# Mutating an antibody Fv against a HicA family toxin

The target is a type II toxin-antitoxin system HicA family toxin from *Microcystis aeruginosa*.

Target sequence: MHECLSNQEINFARLLNAFEKAGFRITRQRKHITMTNGEQTITIPRANPVNAYTMAGIVKEAGLTIEEFLELL

Starting Fv, with heavy (HC) and light (LC) chains each numbered sequentially: VH: EVQLQESGPGLVKPSQSLSLTCTVTGYSITSEDYWNWLRQLPGNKLEWMGYINFAGITNYNPSLKRRISITRDTSKNQFFLQLNSVTTEDTATYYCARNEGERIGDFDYWGQGTSVTVSS VL: DIQMTQTTSSLSASLGDRVTISCRASQDIDNYLNWYQQKPDGTVKLLIYYASNLQSGVPSRFSGSGSGTDYSLTISNLDQDDIATYFCQQGGILPYTFGGGTKLEIK

Folding the sequences together gives this model.
Amino acid sequence: MHECLSNQEINFARLLNAFEKAGFRITRQRKHITMTNGEQTITIPRANPVNAYTMAGIVKEAGLTIEEFLELL
Amino acid sequence: EVQLQESGPGLVKPSQSLSLTCTVTGYSITSEDYWNWLRQLPGNKLEWMGYINFAGITNYNPSLKRRISITRDTSKNQFFLQLNSVTTEDTATYYCARNEGERIGDFDYWGQGTSVTVSS
Amino acid sequence: DIQMTQTTSSLSASLGDRVTISCRASQDIDNYLNWYQQKPDGTVKLLIYYASNLQSGVPSRFSGSGSGTDYSLTISNLDQDDIATYFCQQGGILPYTFGGGTKLEIK
């Protein structure tokens, strides 16, 4: 897929940054990236782009609405 | 193509603050990368101090006990280290370094290093 | 914090030799292990990332291997320009941590 990176797909770095803005911090990397805000822990797959269903699930686990998440991008 | 260069005072008195600048050329610090400070203490002890990412979000080594602050000036393409309440144990060579946002923890470009002595 | 151990602090070898520098992590770091070269003037260069991937622009006579907790850097056909201190670094668990370095000298 040779599309412009800004359009329909969220790359890994932008996804990590969105959760960092939400107060999460990276704690470890393995197959997945683990992040915590002290109350909740999320895991982010190492993919470019991240699957939309997977992303929505992570957003919910982080305690965010989709709308709140989109504002952090 | 990316170049990083540290600058700042080489001598700081105990209890004062250490302030350093990293100037980045050939690449924007607002692109999708992470901008790190590291230091080499006596005895070859390299320590990761923290980063500021491409959007201005910071993450710090807990060992620095909130003495550290990393900031940036995007108009000058620079990022800064401030380390408060220094002691002689903060004497080190300080480096700035980049990692690509997709290769977190891989420091692919380093500055030349700047020596800082904390002494009365 | 993950402790990174390089038990050999200095190593002496001849031009053309093949040398191996070892690094051990205090727990499994899942190949998130990098190698750096620090020249005598203090400049630092990434050689190997993710245990065995050669960084762009690094000669192929450098190679990395290992997994789990045990990792190695191999330098083949040793050259005068290889006089340096070599550091391993783990990037798998924050805070990122470094080994104590192995100083390579050419006799």

All structures and binding effects described here are computed predictions, not measurements.

## The light chain at target Q29 and R30, and CDR-H3 at F12

The first candidate is LC I29→Y + LC G92→H. LC I29 grazes target R30, while LC G92 shares a backbone hydrogen bond with target Q29. Predicted affinity is far lower than for the starting Fv, which remains the incumbent. No reliable pose emerges. Two bulky rings may crowd these loops, but their effects cannot be separated.

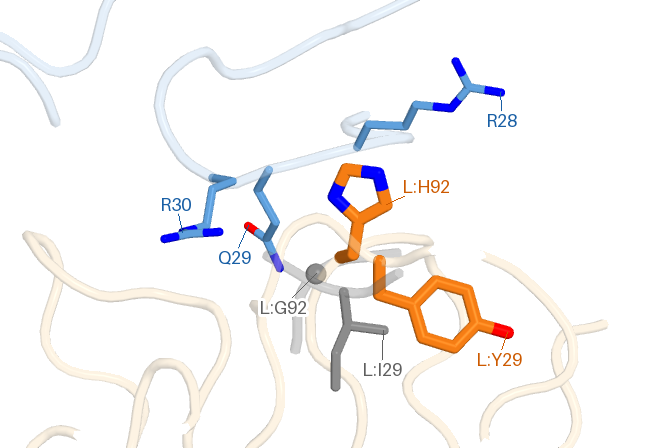
LC I29→Y + LC G92→H near target R28, Q29 and R30, with old side chains gray, new ones orange and target residues blue. These views use one predicted model apiece and draw its polar contacts as dashes; the description keeps to bonds found in a majority of the models.

LC G92→P changes that same glycine beside target Q29, this time alone. It scores below the incumbent. Proline keeps the backbone bond and rests against target R30, and LC L94 and Y96 gain contacts with target Q29. However, LC Y32 loses its packing with target Q29 and its hold on target R46, suggesting that the rigid ring forces a costly rearrangement.

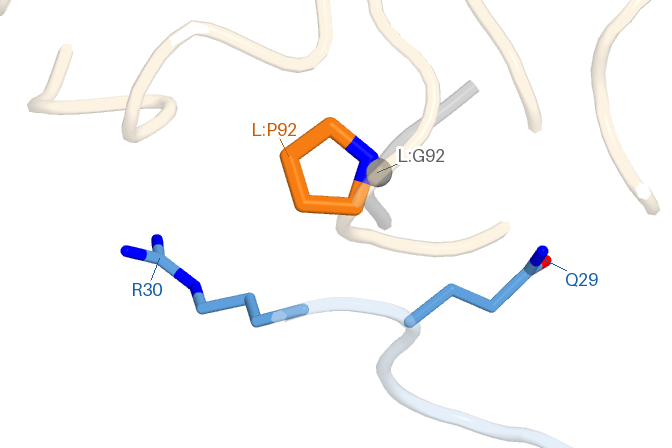
LC G92→P beside target Q29 and R30.

HC E102→D + LC D30→E shortens an acid lying against target F12 and lengthens one that skims target R30 and K31. The pair is expected to reduce affinity sharply. Both charges are preserved, so reach may matter, but the pose is too uncertain for contacts to explain the result.

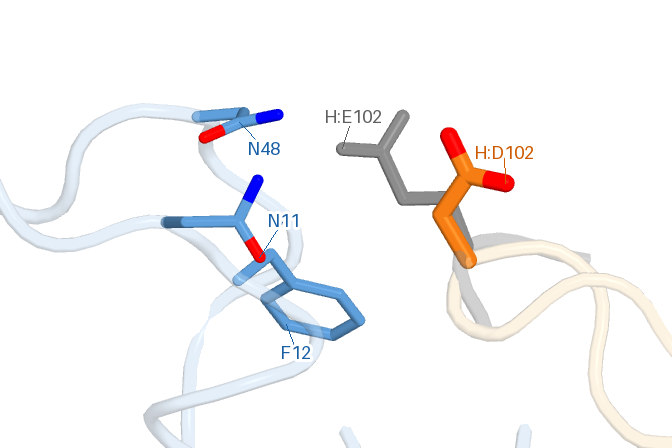
HC E102→D near target N11, F12 and N48.

Next comes LC G91→S, at a CDR-L3 glycine whose backbone hydrogen-bonds to target Q29. This candidate scores far above the incumbent and replaces it. Serine keeps that bond and adds one from its hydroxyl, although HC contacts with target N11 and A13 lapse. A small side chain may fill space or steady the loop, so the new bond need not be the main cause.

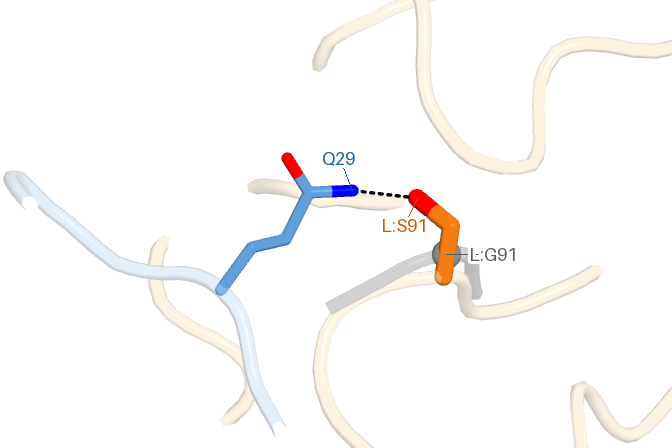
LC G91→S beside target Q29.

## CDR-H2 along the target helix, and the light-chain loops

HC Y51→K replaces a tyrosine that hydrogen-bonds to target E20. Predicted affinity is much lower. Lysine makes no stable target contact, and the return of HC contacts with target N11 and A13 does not compensate. Opposite charge is apparently insufficient: the ring probably positions a hydrogen-bond donor as a flexible chain cannot.

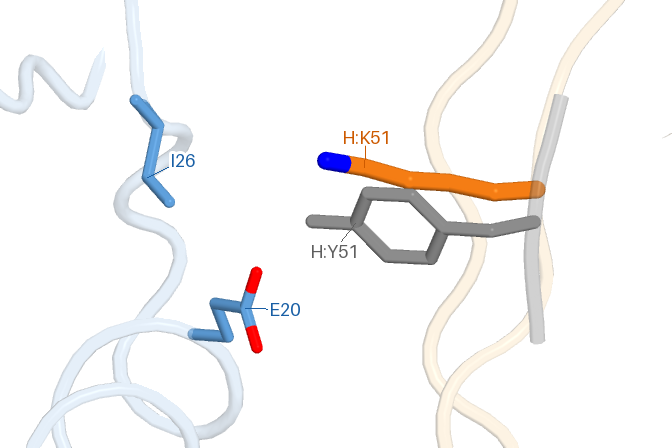
HC Y51→K with target E20 and I26.

In HC N59→F + LC G92→Y, aromatics replace an asparagine resting on target R25 and the glycine bonded to the backbone of target Q29. The candidate scores far below the incumbent and yields no trustworthy pose. Crowding by a ring at LC 92 is again plausible, though the phenylalanine could also be responsible.

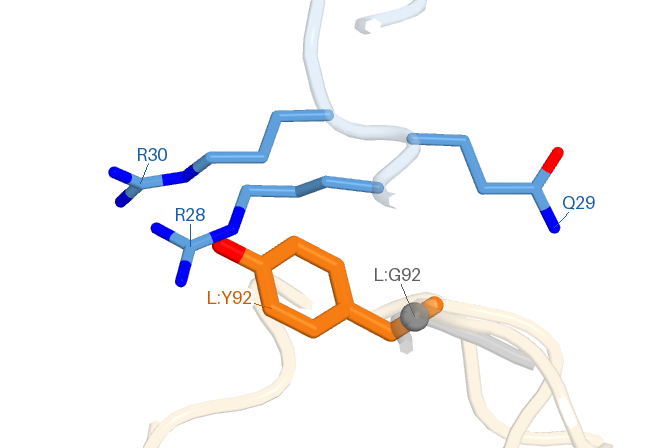
LC G92→Y near target R28, Q29 and R30.

HC A55→S + LC G92→S alters an alanine that brushes target N17 and K21, along with the same glycine at target Q29. The pair is expected to enhance affinity, and both mutations join the incumbent. HC S55 hydrogen-bonds to target N17. LC S92 retains the backbone bond and adds bonds to target R30 and the backbone of target Q29. LC D30 now packs against target R30, and HC contacts with target N11 and A13 return. Small hydroxyl groups seem to reach polar partners without crowding, but neither serine can be credited alone.

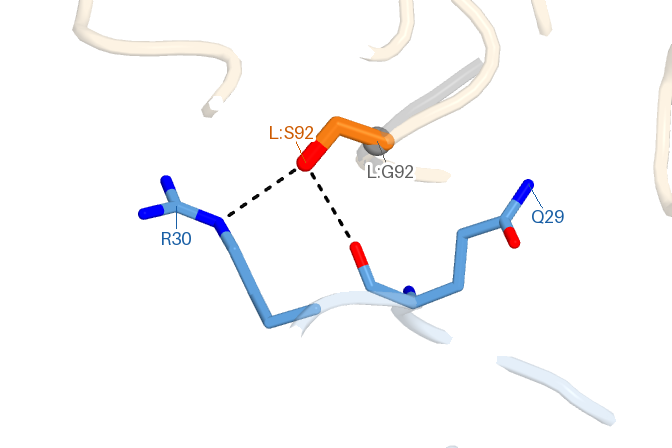
LC G92→S beside target Q29 and R30.

HC Y51→G + LC D30→T removes the tyrosine bonded to target E20 and the aspartate lying against target R30. Predicted affinity is lower. Threonine preserves the packing, but glycine has no lasting target contact. LC S92 also loses its bond to target R30, while LC I93 gains contact with target R28. Given the lysine result, the missing tyrosine is the likelier cause.

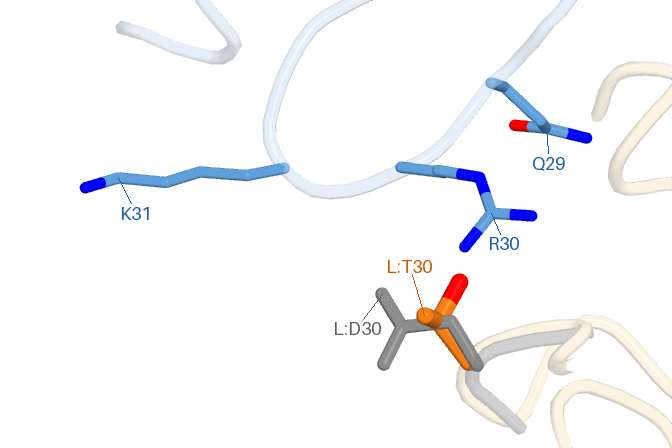
LC D30→T near target Q29, R30 and K31.

## The light chain around target R28 and R30

LC D30→Y puts a ring in place of the aspartate packed against target R30. Predicted affinity is essentially unchanged, so the incumbent stays. Tyrosine also lies against that arginine, which loses its hydrogen bonds from LC S92 and the LC D28 backbone. The ring's broader surface may offset those losses.

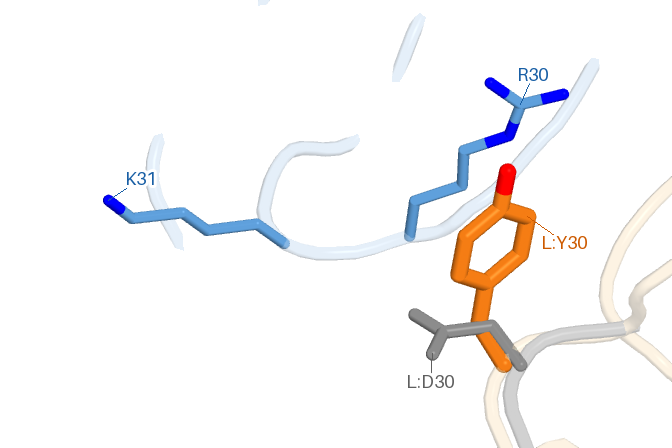
LC D30→Y with target R30 and K31.

LC D28→E lengthens a CDR-L1 residue whose backbone hydrogen-bonds to target R30. It scores about level with the incumbent and is not kept. Glutamate only grazes the arginine, while LC I93 settles against target R28. The lost bond may contribute little, or the new packing may balance it.

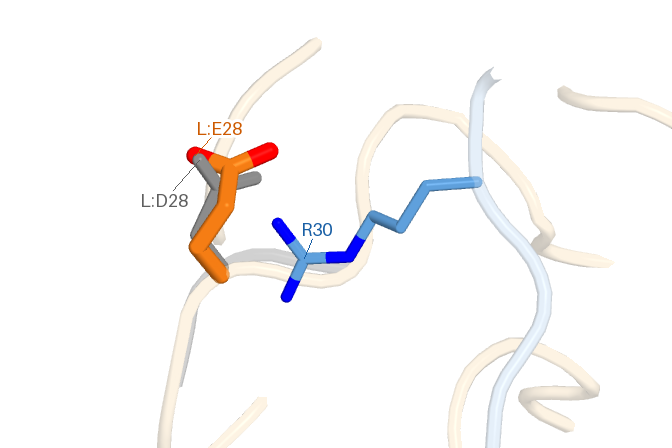
LC D28→E beside target R30.

LC I93→L reshapes a side chain in faint contact with target T27 and R28. No appreciable change in affinity is expected, and isoleucine stays. Leucine packs against target R28, but LC S92 loses its bond to target R30, perhaps an even trade.

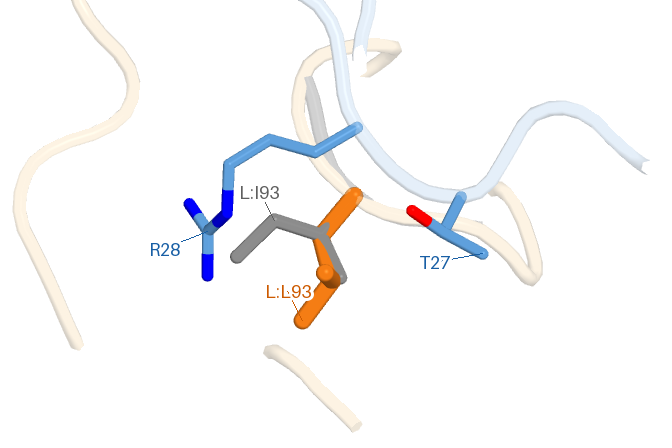
LC I93→L near target T27 and R28.

## The heavy chain from target N11 to E20

HC D33→S + HC F54→P changes an aspartate with no stable target contact and a phenylalanine lying across target A13, R14 and N17. Predicted affinity is higher, making this the incumbent. Serine still has no stable partner, and proline only brushes target N17. HC E32 even loses its salt bridge and packing with target R14 and its bond to target N11.

The gains lie elsewhere: HC Y51 packs against target E20, HC S55 meets target K21, and HC E102 hydrogen-bonds to target N11. The heavy chain may sit better against the helix, though either mutation could be the cause.

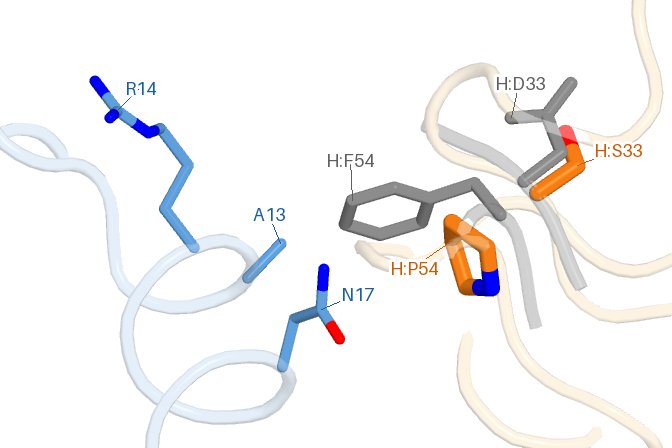
HC D33→S + HC F54→P with target A13, R14 and N17.

HC E102→D + LC S91→A trims two side chains. The glutamate hydrogen-bonds to target N11 and N48 and rests on target F12, while the serine bonds to target Q29. The candidate scores about the same as the incumbent and is not carried forward. Aspartate keeps only the packing, and alanine only the backbone bond. Unless the mutations offset each other, the lost bonds seem dispensable, and at LC 91 a small side chain may matter more than its hydroxyl.

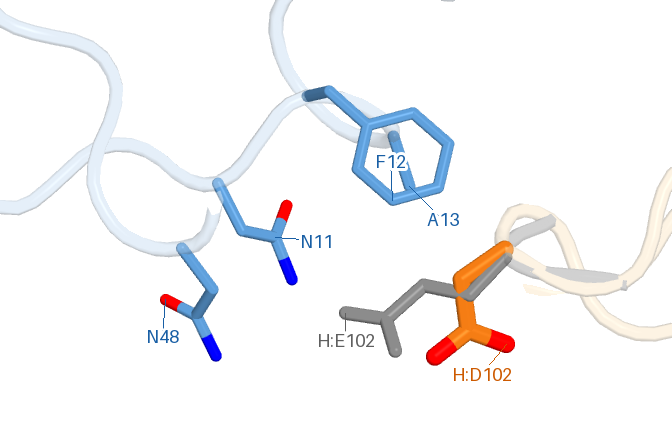
HC E102→D near target N11, F12, A13 and N48.

HC E32→R + HC E102→L replaces a glutamate that skims target R14 and the one contacting target N11, F12 and N48. This combination is expected to reduce affinity. Arginine stays in marginal contact with target R14. Leucine lies against target F12 and A13 without the hydrogen bonds, and HC Y51 loses its packing with target E20. Repulsion between the arginines or loss of the acid at HC 102 could each contribute.

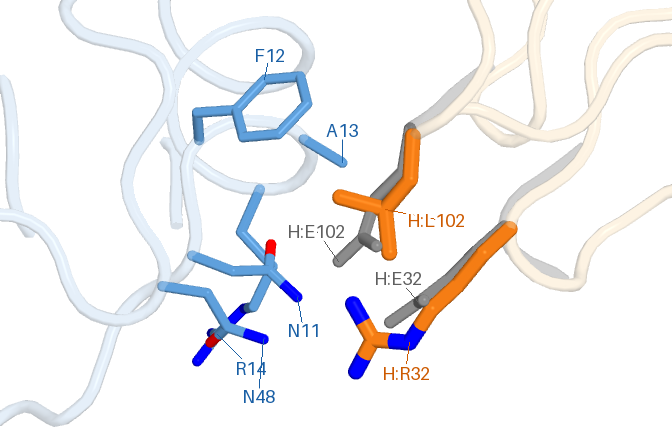
HC E32→R + HC E102→L with target N11, F12, A13, R14 and N48.

HC Y51→R exchanges the tyrosine that now both packs against and hydrogen-bonds to target E20. It scores below the incumbent. Arginine makes only glancing contact with target E20 and I26, again suggesting that positive charge cannot stand in for tyrosine's shape and hydroxyl.

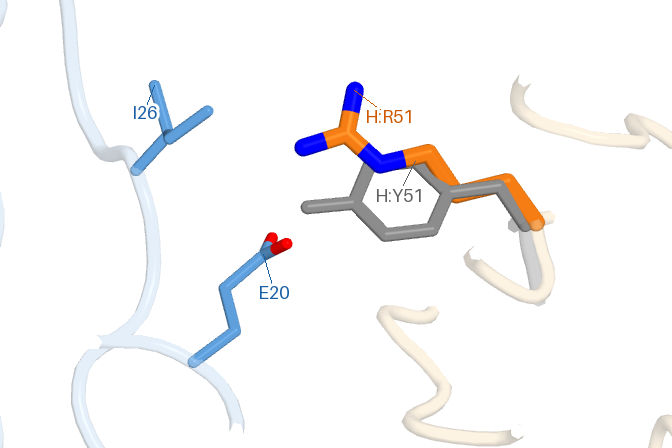
HC Y51→R with target E20 and I26.

## The whole interface

The best design carries HC D33→S + HC F54→P + HC A55→S + LC G91→S + LC G92→S. Its predicted affinity is far higher than that of the starting Fv, and its interface is modelled with confidence.

Final sequence: VH: EVQLQESGPGLVKPSQSLSLTCTVTGYSITSESYWNWLRQLPGNKLEWMGYINPSGITNYNPSLKRRISITRDTSKNQFFLQLNSVTTEDTATYYCARNEGERIGDFDYWGQGTSVTVSS VL: DIQMTQTTSSLSASLGDRVTISCRASQDIDNYLNWYQQKPDGTVKLLIYYASNLQSGVPSRFSGSGSGTDYSLTISNLDQDDIATYFCQQSSILPYTFGGGTKLEIK

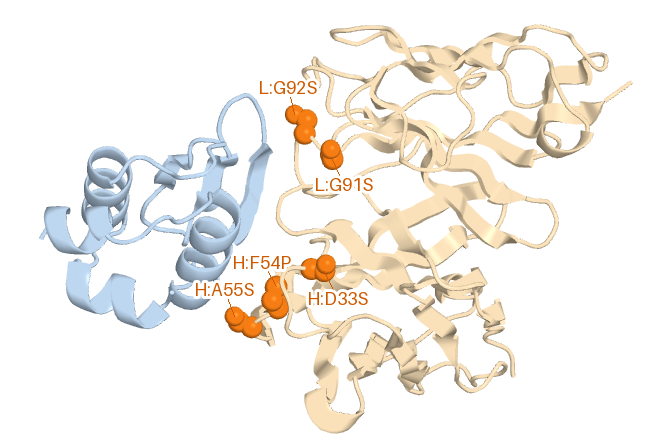
The final complex, with the target pale blue, the binder pale orange and side chains that differ from the start as orange spheres.

The predictions favor a binder that holds two patches. On the target helix, HC Y34, Y51 and N53 hydrogen-bond to target E20, HC N53 and S55 bond to target N17, and HC I57 supplies nonpolar packing. Tyrosine is preferred at HC 51, whereas the ring at HC 54 can give way to proline, at least alongside HC S33. Nearby, an acid at HC 102 appears to suit the surroundings of target F12.

At target Q29 and R30, the predictions favor small side chains at LC 91 and 92, with serine at both in the best design. LC Y32, LC L94 and HC I104 provide aromatic and aliphatic packing around this loop and its neighboring strands, though they are never varied. LC 28, 30 and 93 each tolerate a substitution without predicted gain.

The predictions argue against lysine or arginine at HC 51 and proline at LC 92. Glycine at HC 51, aromatics at LC 92, and replacing the acids at HC 32 and 102 with arginine and leucine also look unfavorable, though that evidence comes only from paired mutations.